Researcher: The target is a DUF883 domain-containing protein from Burkholderiales: MMQANELQQRLDHVESTVHEAAQRCQSAQAVPMDIKNCMQELDQRIGQARNMMQSAQDEQQMRQCVDDLEQLGDRAKDACEHSQGNIDDELKNAIMQAHRELSDLKHQLH

The starting antibody Fv, numbered sequentially along each chain, is: VH: QVQLVQSGAEVKKPGASVKVSCKASGYNFAIYFYHWVRQAPGQGLEWMGYILDLQDTTKYNEKFRGKATMTSDTSASTAYMELSSLRSDDTAVYYCARALSKRSGFDYWGQGTTVTVSS VL: DIVMTQSPSTLSASVGDRVTITCKASQDIYYYLAWYQQKPGKAPKLLISDAKRPQSGVPSRFSGSGSGTEFTLTISSLQPDDFATYFCQQNGSPLRTFGQGTKLEIK

Predicted complex (target, then binder):
Amino acid sequence: MMQANELQQRLDHVESTVHEAAQRCQSAQAVPMDIKNCMQELDQRIGQARNMMQSAQDEQQMRQCVDDLEQLGDRAKDACEHSQGNIDDELKNAIMQAHRELSDLKHQLH
Amino acid sequence: QVQLVQSGAEVKKPGASVKVSCKASGYNFAIYFYHWVRQAPGQGLEWMGYILDLQDTTKYNEKFRGKATMTSDTSASTAYMELSSLRSDDTAVYYCARALSKRSGFDYWGQGTTVTVSS
Amino acid sequence: DIVMTQSPSTLSASVGDRVTITCKASQDIYYYLAWYQQKPGKAPKLLISDAKRPQSGVPSRFSGSGSGTEFTLTISSLQPDDFATYFCQQNGSPLRTFGQGTKLEIK
Repeated sequence: MMQANELQQRLDHVESTVHEAAQRCQSAQAVPMDIKNCMQELDQRIGQARNMMQSAQDEQQMRQCVDDLEQLGDRAKDACEHSQGNIDDELKNAIMQAHRELSDLKHQLH
Repeated sequence: QVQLVQSGAEVKKPGASVKVSCKASGYNFAIYFYHWVRQAPGQGLEWMGYILDLQDTTKYNEKFRGKATMTSDTSASTAYMELSSLRSDDTAVYYCARALSKRSGFDYWGQGTTVTVSS
Repeated sequence: DIVMTQSPSTLSASVGDRVTITCKASQDIYYYLAWYQQKPGKAPKLLISDAKRPQSGVPSRFSGSGSGTEFTLTISSLQPDDFATYFCQQNGSPLRTFGQGTKLEIK
């Protein structure tokens, strides 16, 4: 079972990855709008999740929070896969890494 | 447990108003979209609009502009929809539903509130 | 508004049958489409999000496919519990619209 401070440390790492990718999405000329939208929403929601984890929350609320983040990560992954290769590899790798870490967190909480 | 619980059934006369509540529990109320959906007897689902408490944002299906007013109360974790100037064709079940984002489906629904308008 | 046209309106089938319900959008909605199941007297229940992603607890016989303007819900082998009304919903716009519904009946 994962302790609350371990969960927060992992979310802080994912948040850093997501925030940098979201900023690259906004500054890049050719990034499709659905990728920009997905990354913007994921960035906002992961910051809210980190704030929620800093207050004492029950296990069910933490699982729901991670489930929501993983759903947004999946949407971002799907948007990348439906792109016809017009985003750079570094950005694509960051999005895929964020998705993988959120999926791993969801698995460990279930 | 994510749950949306709506207020009970209402019977109203034409010209009255009704305010339906939708109380959320098990999560952070303010960061989700609360949609309202109408279903008249024997009919399909009709989207009425949404409210997002965090940004104090509402959007209405134009059909219901002036008929429906959507509000929320953060401290009570409750979304509200008020219907004014009720007519018999406002008789329906009214659902609230939650969406994670502007482009997400409705993952949780209230049980529905039957509003009956009769003379 | 994005118009969702669902077909057929009524579908008669037997337990064990494979059924297909189609939903067409009046403009490109990418994969932003949800499928709902509704039983009489109950709220709708989300089955599929983002065209093909099943919700937790949804039986594997339910699957979704499609993108752009044409989408399909498939039930691979009907069970008694599956006789209900099904709705699609576009999520490509915050101003949501539903298809008119498909009533799946016992033959």

Modeller: All the structures and binding effects here are computed predictions, not measurements.

Researcher: What does VH Ser101Thr/VL Tyr30Lys/VL Asp50Glu do?

Modeller: The modelled interaction gets much weaker. In the parent, VH Ser101 hydrogen-bonds to target Arg75, VL Asp50 forms a salt bridge with it, and VL Tyr30 grazes target Asp34. Larger side chains may crowd that arginine, but the mutant has no reliable pose to check.

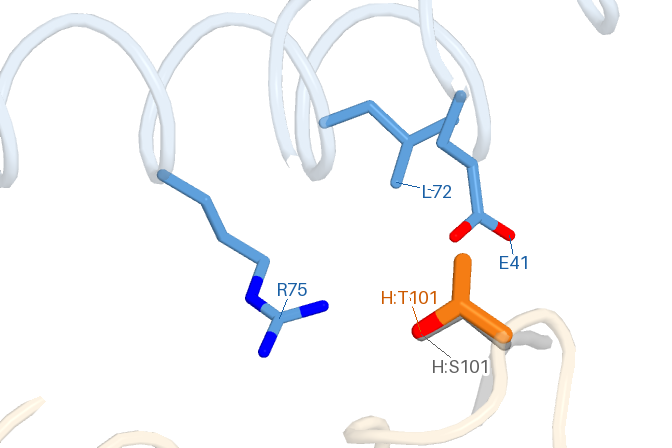
VH Ser101Thr, old side chain gray and new orange, with target Glu41, Leu72 and Arg75 in blue. Each close-up shows one of several predicted models, with close polar atoms joined by dashes; only those that persist from model to model count as bonds in the text.

Researcher: And VH Ser101Leu/VL Tyr31Ser/VL Tyr32Leu?

Modeller: Predicted binding is far weaker. Leucine cannot make the serine's hydrogen bond, and both CDR-L1 rings near target Asp34 and Arg75 disappear. These effects cannot be separated.

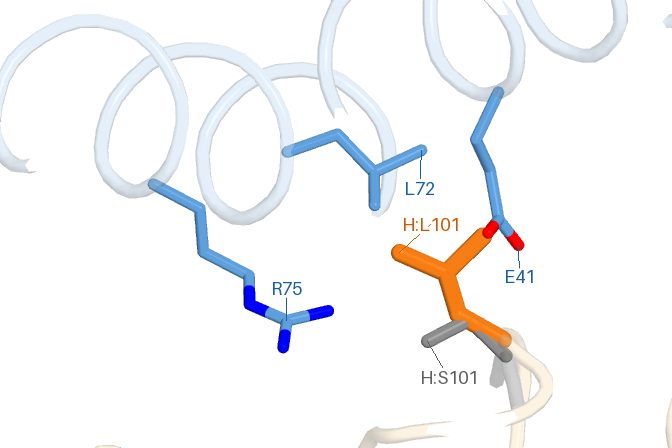
VH Ser101Leu beside target Glu41, Leu72 and Arg75.

Researcher: What about VH Ser104Glu, in CDR-H3?

Modeller: It greatly weakens the modelled interaction. The serine only brushes target Arg75. Glutamate would complement that charge, so perhaps the longer side chain lacks room.

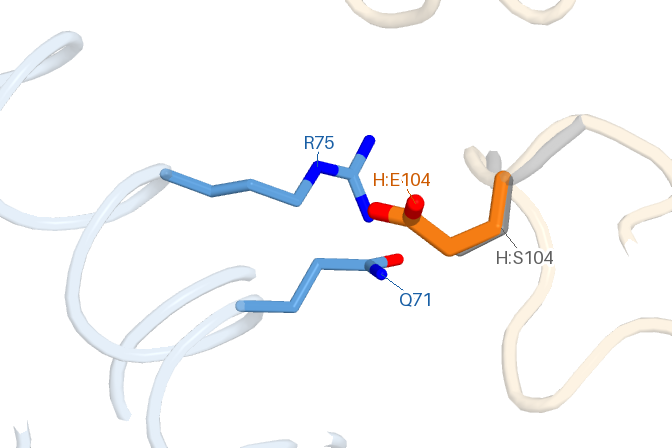
VH Ser104Glu near target Gln71 and Arg75.

Researcher: How does VL Tyr31Phe fare?

Modeller: The modelled interaction gets weaker. The tyrosine lightly contacts target Asp34, Arg75 and Ala79. Only its hydroxyl is removed, and such faint contacts do not explain the loss.

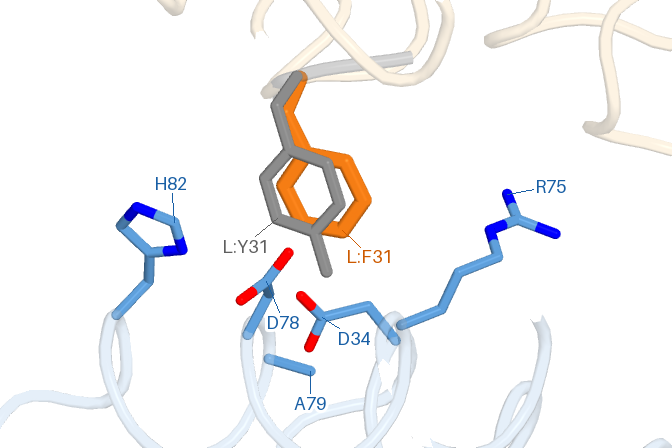
VL Tyr31Phe with target Asp34, Arg75 and Ala79.

Researcher: What happens with VH Ile31Glu/Leu54Tyr/Leu100Asp?

Modeller: Predicted binding weakens sharply. The parent's VH Ile31 and Leu100 both rest against target Arg45 and form backbone hydrogen bonds with it, while VH Leu54 skims target Gln48. VH Leu100 also meets target Asp68, Gln71 and Leu72, so aspartate there plausibly trades nonpolar packing for charge repulsion.

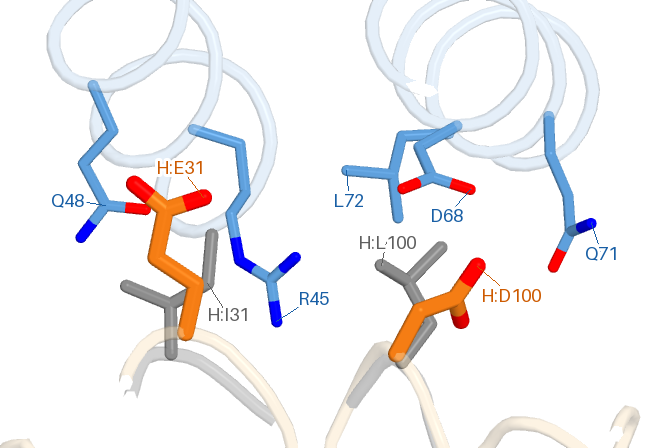
VH Ile31Glu/Leu100Asp with target Arg45, Asp68 and Leu72.

Researcher: And VH Leu52Asp, in CDR-H2?

Modeller: The modelled interaction is weaker. This leucine has no stable contact with the target, so any cause is probably indirect, such as altered loop shape.

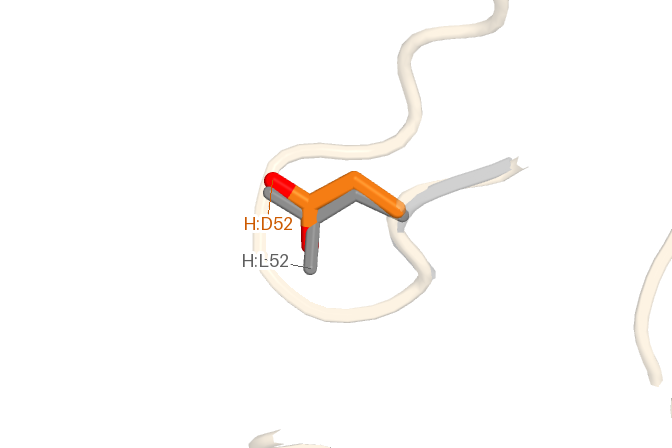
VH Leu52Asp, with no target residue close enough to draw.

Researcher: What comes of VL Tyr32Trp/Lys52Leu/Arg53Ala?

Modeller: A much weaker modelled interaction. In CDR-L2, alanine cannot keep the salt bridge from VL Arg53 to target Asp74. That may contribute, though VL Tyr32, near target Asp34 and Arg75, and VL Lys52, near target His82, change too.

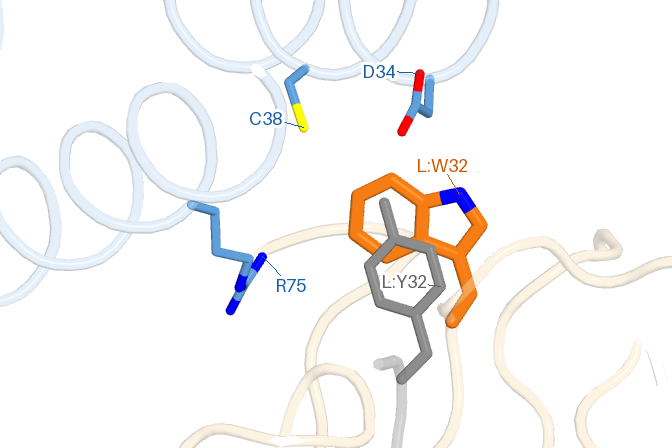
VL Tyr32Trp beside target Asp34, Cys38 and Arg75.

Researcher: And VH Lys102Asn/VL Tyr32Trp/VL Arg53Asn?

Modeller: Predicted binding is weaker than the parent's. Neutral asparagines replace both the arginine paired with target Asp74 and a lysine grazing target Glu41. The bulky tryptophan again accompanies them, so no single cause stands out.

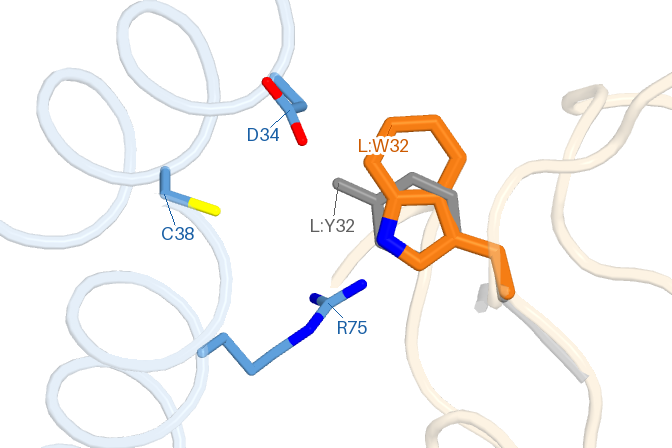
VL Tyr32Trp with target Asp34, Cys38 and Arg75.

Researcher: What does VL Tyr31Arg do?

Modeller: The modelled interaction becomes far weaker. A positive charge replaces a ring close to target Arg75. Repulsion is a reasonable inference, although the mutant cannot be placed with confidence.

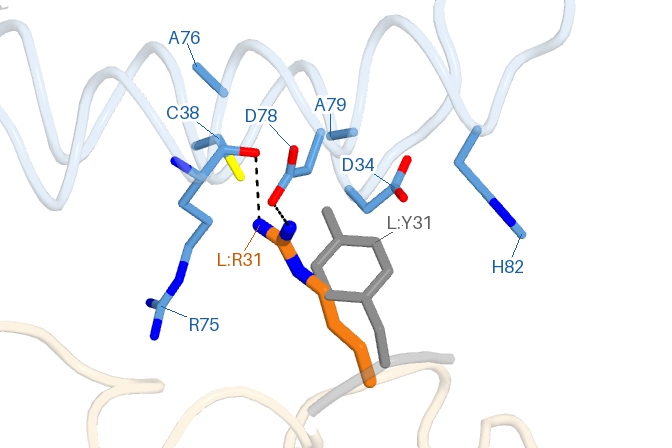
VL Tyr31Arg among target Asp34, Arg75, Asp78 and Ala79.

Researcher: How about VH Leu100Arg/VH Arg103Gln/VL Tyr31Thr?

Modeller: Much weaker binding is predicted. Arginine replaces a well-packed leucine beside target Arg45 and may repel it. VL position 31 also loses its ring. VH Arg103 bonds to target Arg75 through the backbone, which glutamine could in principle preserve.

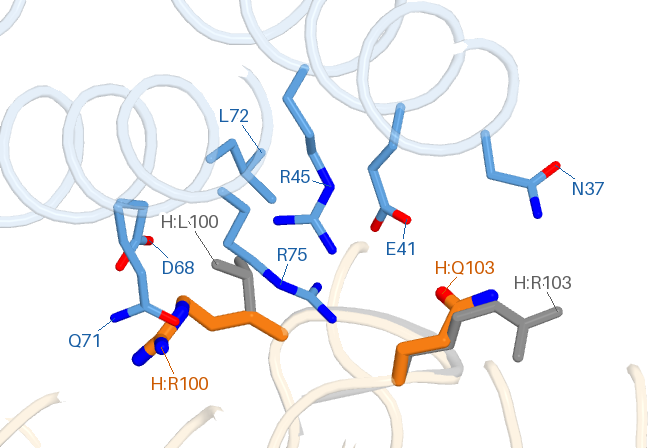
VH Leu100Arg/Arg103Gln with target Arg45, Asp68 and Arg75.

Researcher: And VH Leu100Ile/VL Tyr31Phe/VL Gln55Arg?

Modeller: The modelled interaction gets stronger, and this mutant becomes the parent. VH Ile100 keeps the backbone bond to target Arg45 and still sits against target Asp68, Gln71 and Leu72, while VH Tyr32 takes over the packing against that arginine. VL Phe31 settles onto target Asp34 and Ala79, and VL Tyr32 gains packing and a hydrogen bond to the backbone of target Asp34. VL position 55 makes no lasting contact before or after. Since VL Tyr31Phe alone weakens predicted binding, its effect either depends on the other edits or is outweighed by them.

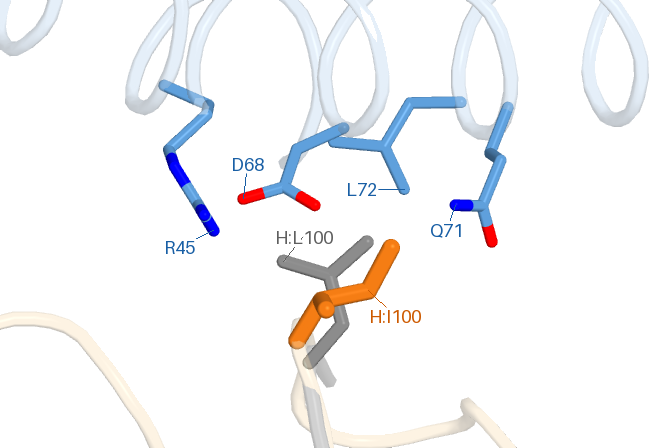
VH Leu100Ile with target Arg45, Asp68, Gln71 and Leu72.

Researcher: What does VH Arg98Lys/Ile100Pro/Tyr108Met do to this parent?

Modeller: It makes the modelled interaction much weaker. VH Arg98 and Tyr108 only skim target Gln64, the arginine also brushing target Asp68. VH Ile100 is more closely engaged, and proline, which is rigid and lacks an amide hydrogen, could disrupt its packing and backbone bond.

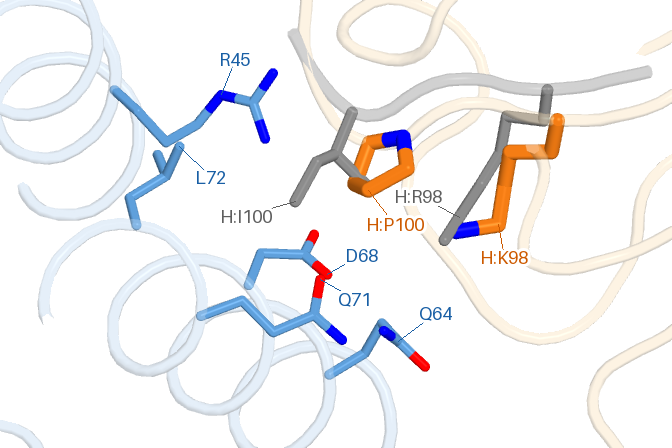
VH Arg98Lys/Ile100Pro with target Arg45, Gln64 and Asp68.

Researcher: And VL Tyr30Ile, in CDR-L1?

Modeller: Predicted binding strengthens, so the edit is carried forward. Isoleucine retains the contact with target Asp34 and adds target His82, while VL Phe31 gains target Asp78 and His82. The smaller, branched side chain may let the loop fit more closely. The hydrogen bond from VL Tyr32 moves to the side chain of target Asp34. Meanwhile, VH Tyr32 loses its packing against target Arg45, and VH Ser101 loses a hydrogen bond to target Glu41.

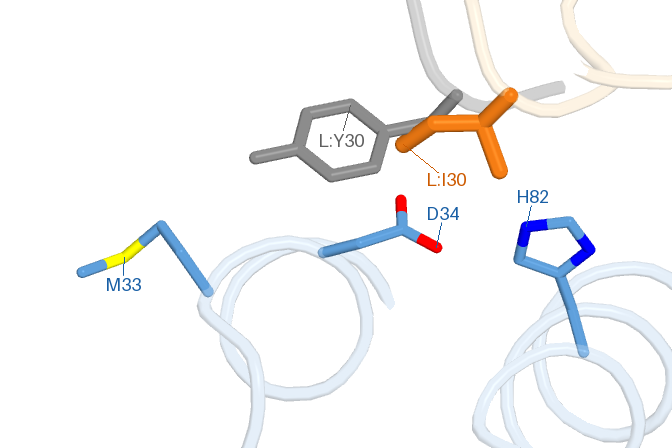
VL Tyr30Ile beside target Met33, Asp34 and His82.

Researcher: What about VH Asn28Phe/Ser101Ala/Arg103Leu?

Modeller: The modelled interaction grows stronger, making this the new parent. In CDR-H1, VH Asn28 touches only target Met52, whereas phenylalanine spreads across target Met52, Met53, Ala56, Gln61, Met62 and Cys65. That largely nonpolar patch should suit a ring, though no mutant isolates this edit.

VH Ala101 gives up the hydrogen bond to target Arg75 and rests against target Glu41. VH Leu103 exchanges a salt bridge with target Asp34 for a backbone bond to target Arg75. Elsewhere, VH Val2, Ile31 and Leu54 gain contacts, and VL Tyr32 loses its hydrogen bond.

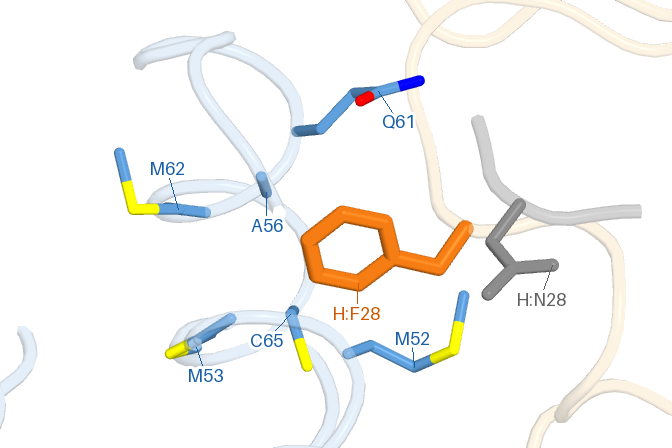
VH Asn28Phe with target Met52, Met53, Met62 and Cys65.

Researcher: How does VH Tyr32Trp/VL Tyr32Arg/VL Arg53Trp compare?

Modeller: Its modelled interaction is far weaker. The edits remove the VH hydroxyl bonded to target Asp68, the VL ring lying against target Asp34 and Arg75, and the charge pairing with target Asp74 and Asp78. No dependable pose shows what replaces them.

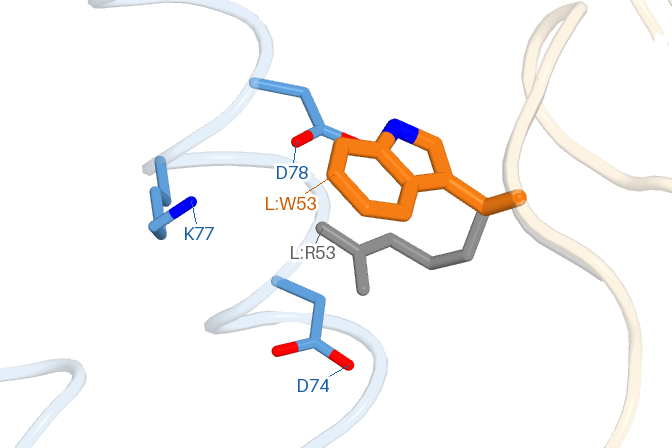
VL Arg53Trp near target Asp74, Lys77 and Asp78.

Researcher: And VH Lys102His?

Modeller: Predicted binding is essentially unchanged, and the parent stays. Both residues make a backbone hydrogen bond to target Glu41, which probably explains the tolerance.

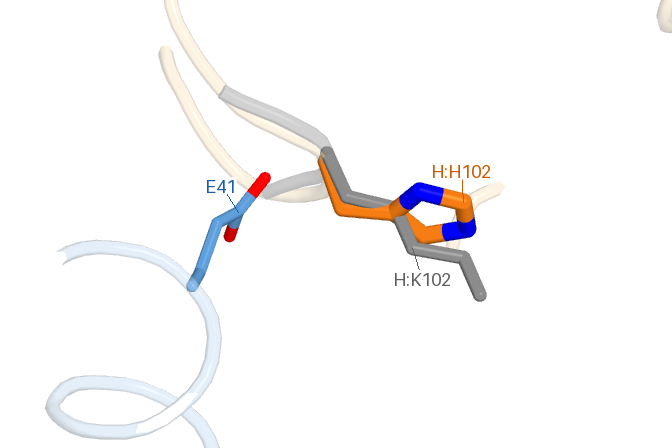
VH Lys102His beside target Glu41.

Researcher: What happens with VH Ile31Trp/Tyr32Val/Arg98Tyr?

Modeller: The modelled interaction weakens greatly. Target Asp68 loses both its hydrogen bond from VH Tyr32 and its salt bridge with VH Arg98, and neither replacement engages the target. VH Trp31 keeps the backbone bond to target Arg45 and reaches target Gln44. VH Phe29 gains packing while VH Val2, Phe28 and Leu54 lose some. The new contacts apparently cannot repay the losses.

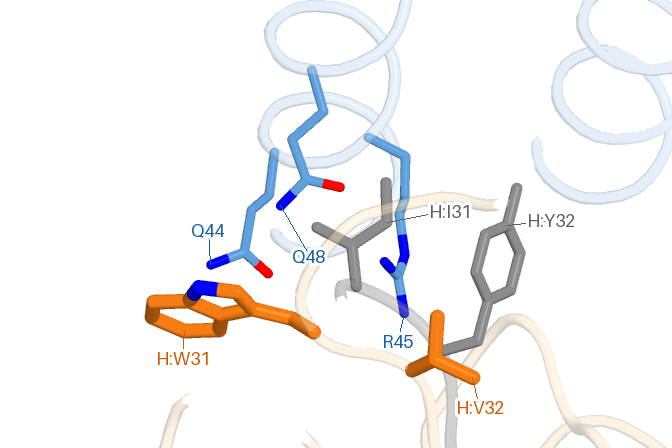
VH Ile31Trp/Tyr32Val with target Gln44, Arg45 and Gln48.

Researcher: Which design is best overall?

Modeller: The one carrying VH Asn28Phe/Leu100Ile/Ser101Ala/Arg103Leu and VL Tyr30Ile/Tyr31Phe/Gln55Arg. Its pose is confidently predicted, and its modelled interaction is far stronger than the starting design's.

Its sequence is: VH: QVQLVQSGAEVKKPGASVKVSCKASGYFFAIYFYHWVRQAPGQGLEWMGYILDLQDTTKYNEKFRGKATMTSDTSASTAYMELSSLRSDDTAVYYCARAIAKLSGFDYWGQGTTVTVSS VL: DIVMTQSPSTLSASVGDRVTITCKASQDIIFYLAWYQQKPGKAPKLLISDAKRPRSGVPSRFSGSGSGTEFTLTISSLQPDDFATYFCQQNGSPLRTFGQGTKLEIK

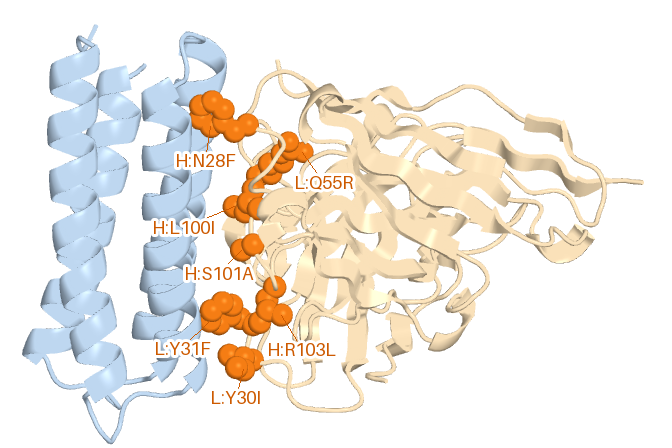
The final complex, with the target pale blue, the binder pale orange and side chains changed from the start as orange spheres.

Researcher: What does this target want from a binder?

Modeller: The predictions favor nonpolar packing along its helices: phenylalanine at VH 28 on the methionine-rich patch, isoleucine at VH 100 against target Leu72, and VL Ile30 and Phe31 near target His82, the latter only alongside other edits. They also favor keeping partners for the target's charges: VH Tyr32 and Arg98 for target Asp68, VL Asp50 and VH Ser104 for target Arg75, and VL Arg53 for target Asp74 and Asp78. Small side chains seem to suit VH 101 and 104.

Single edits argue against glutamate at VH 104, aspartate at VH 52 and arginine at VL 31. Combined edits suggest, less directly, avoiding charge or proline at VH 100, replacement of either chain's Tyr32, and extra aromatic bulk that costs a salt bridge.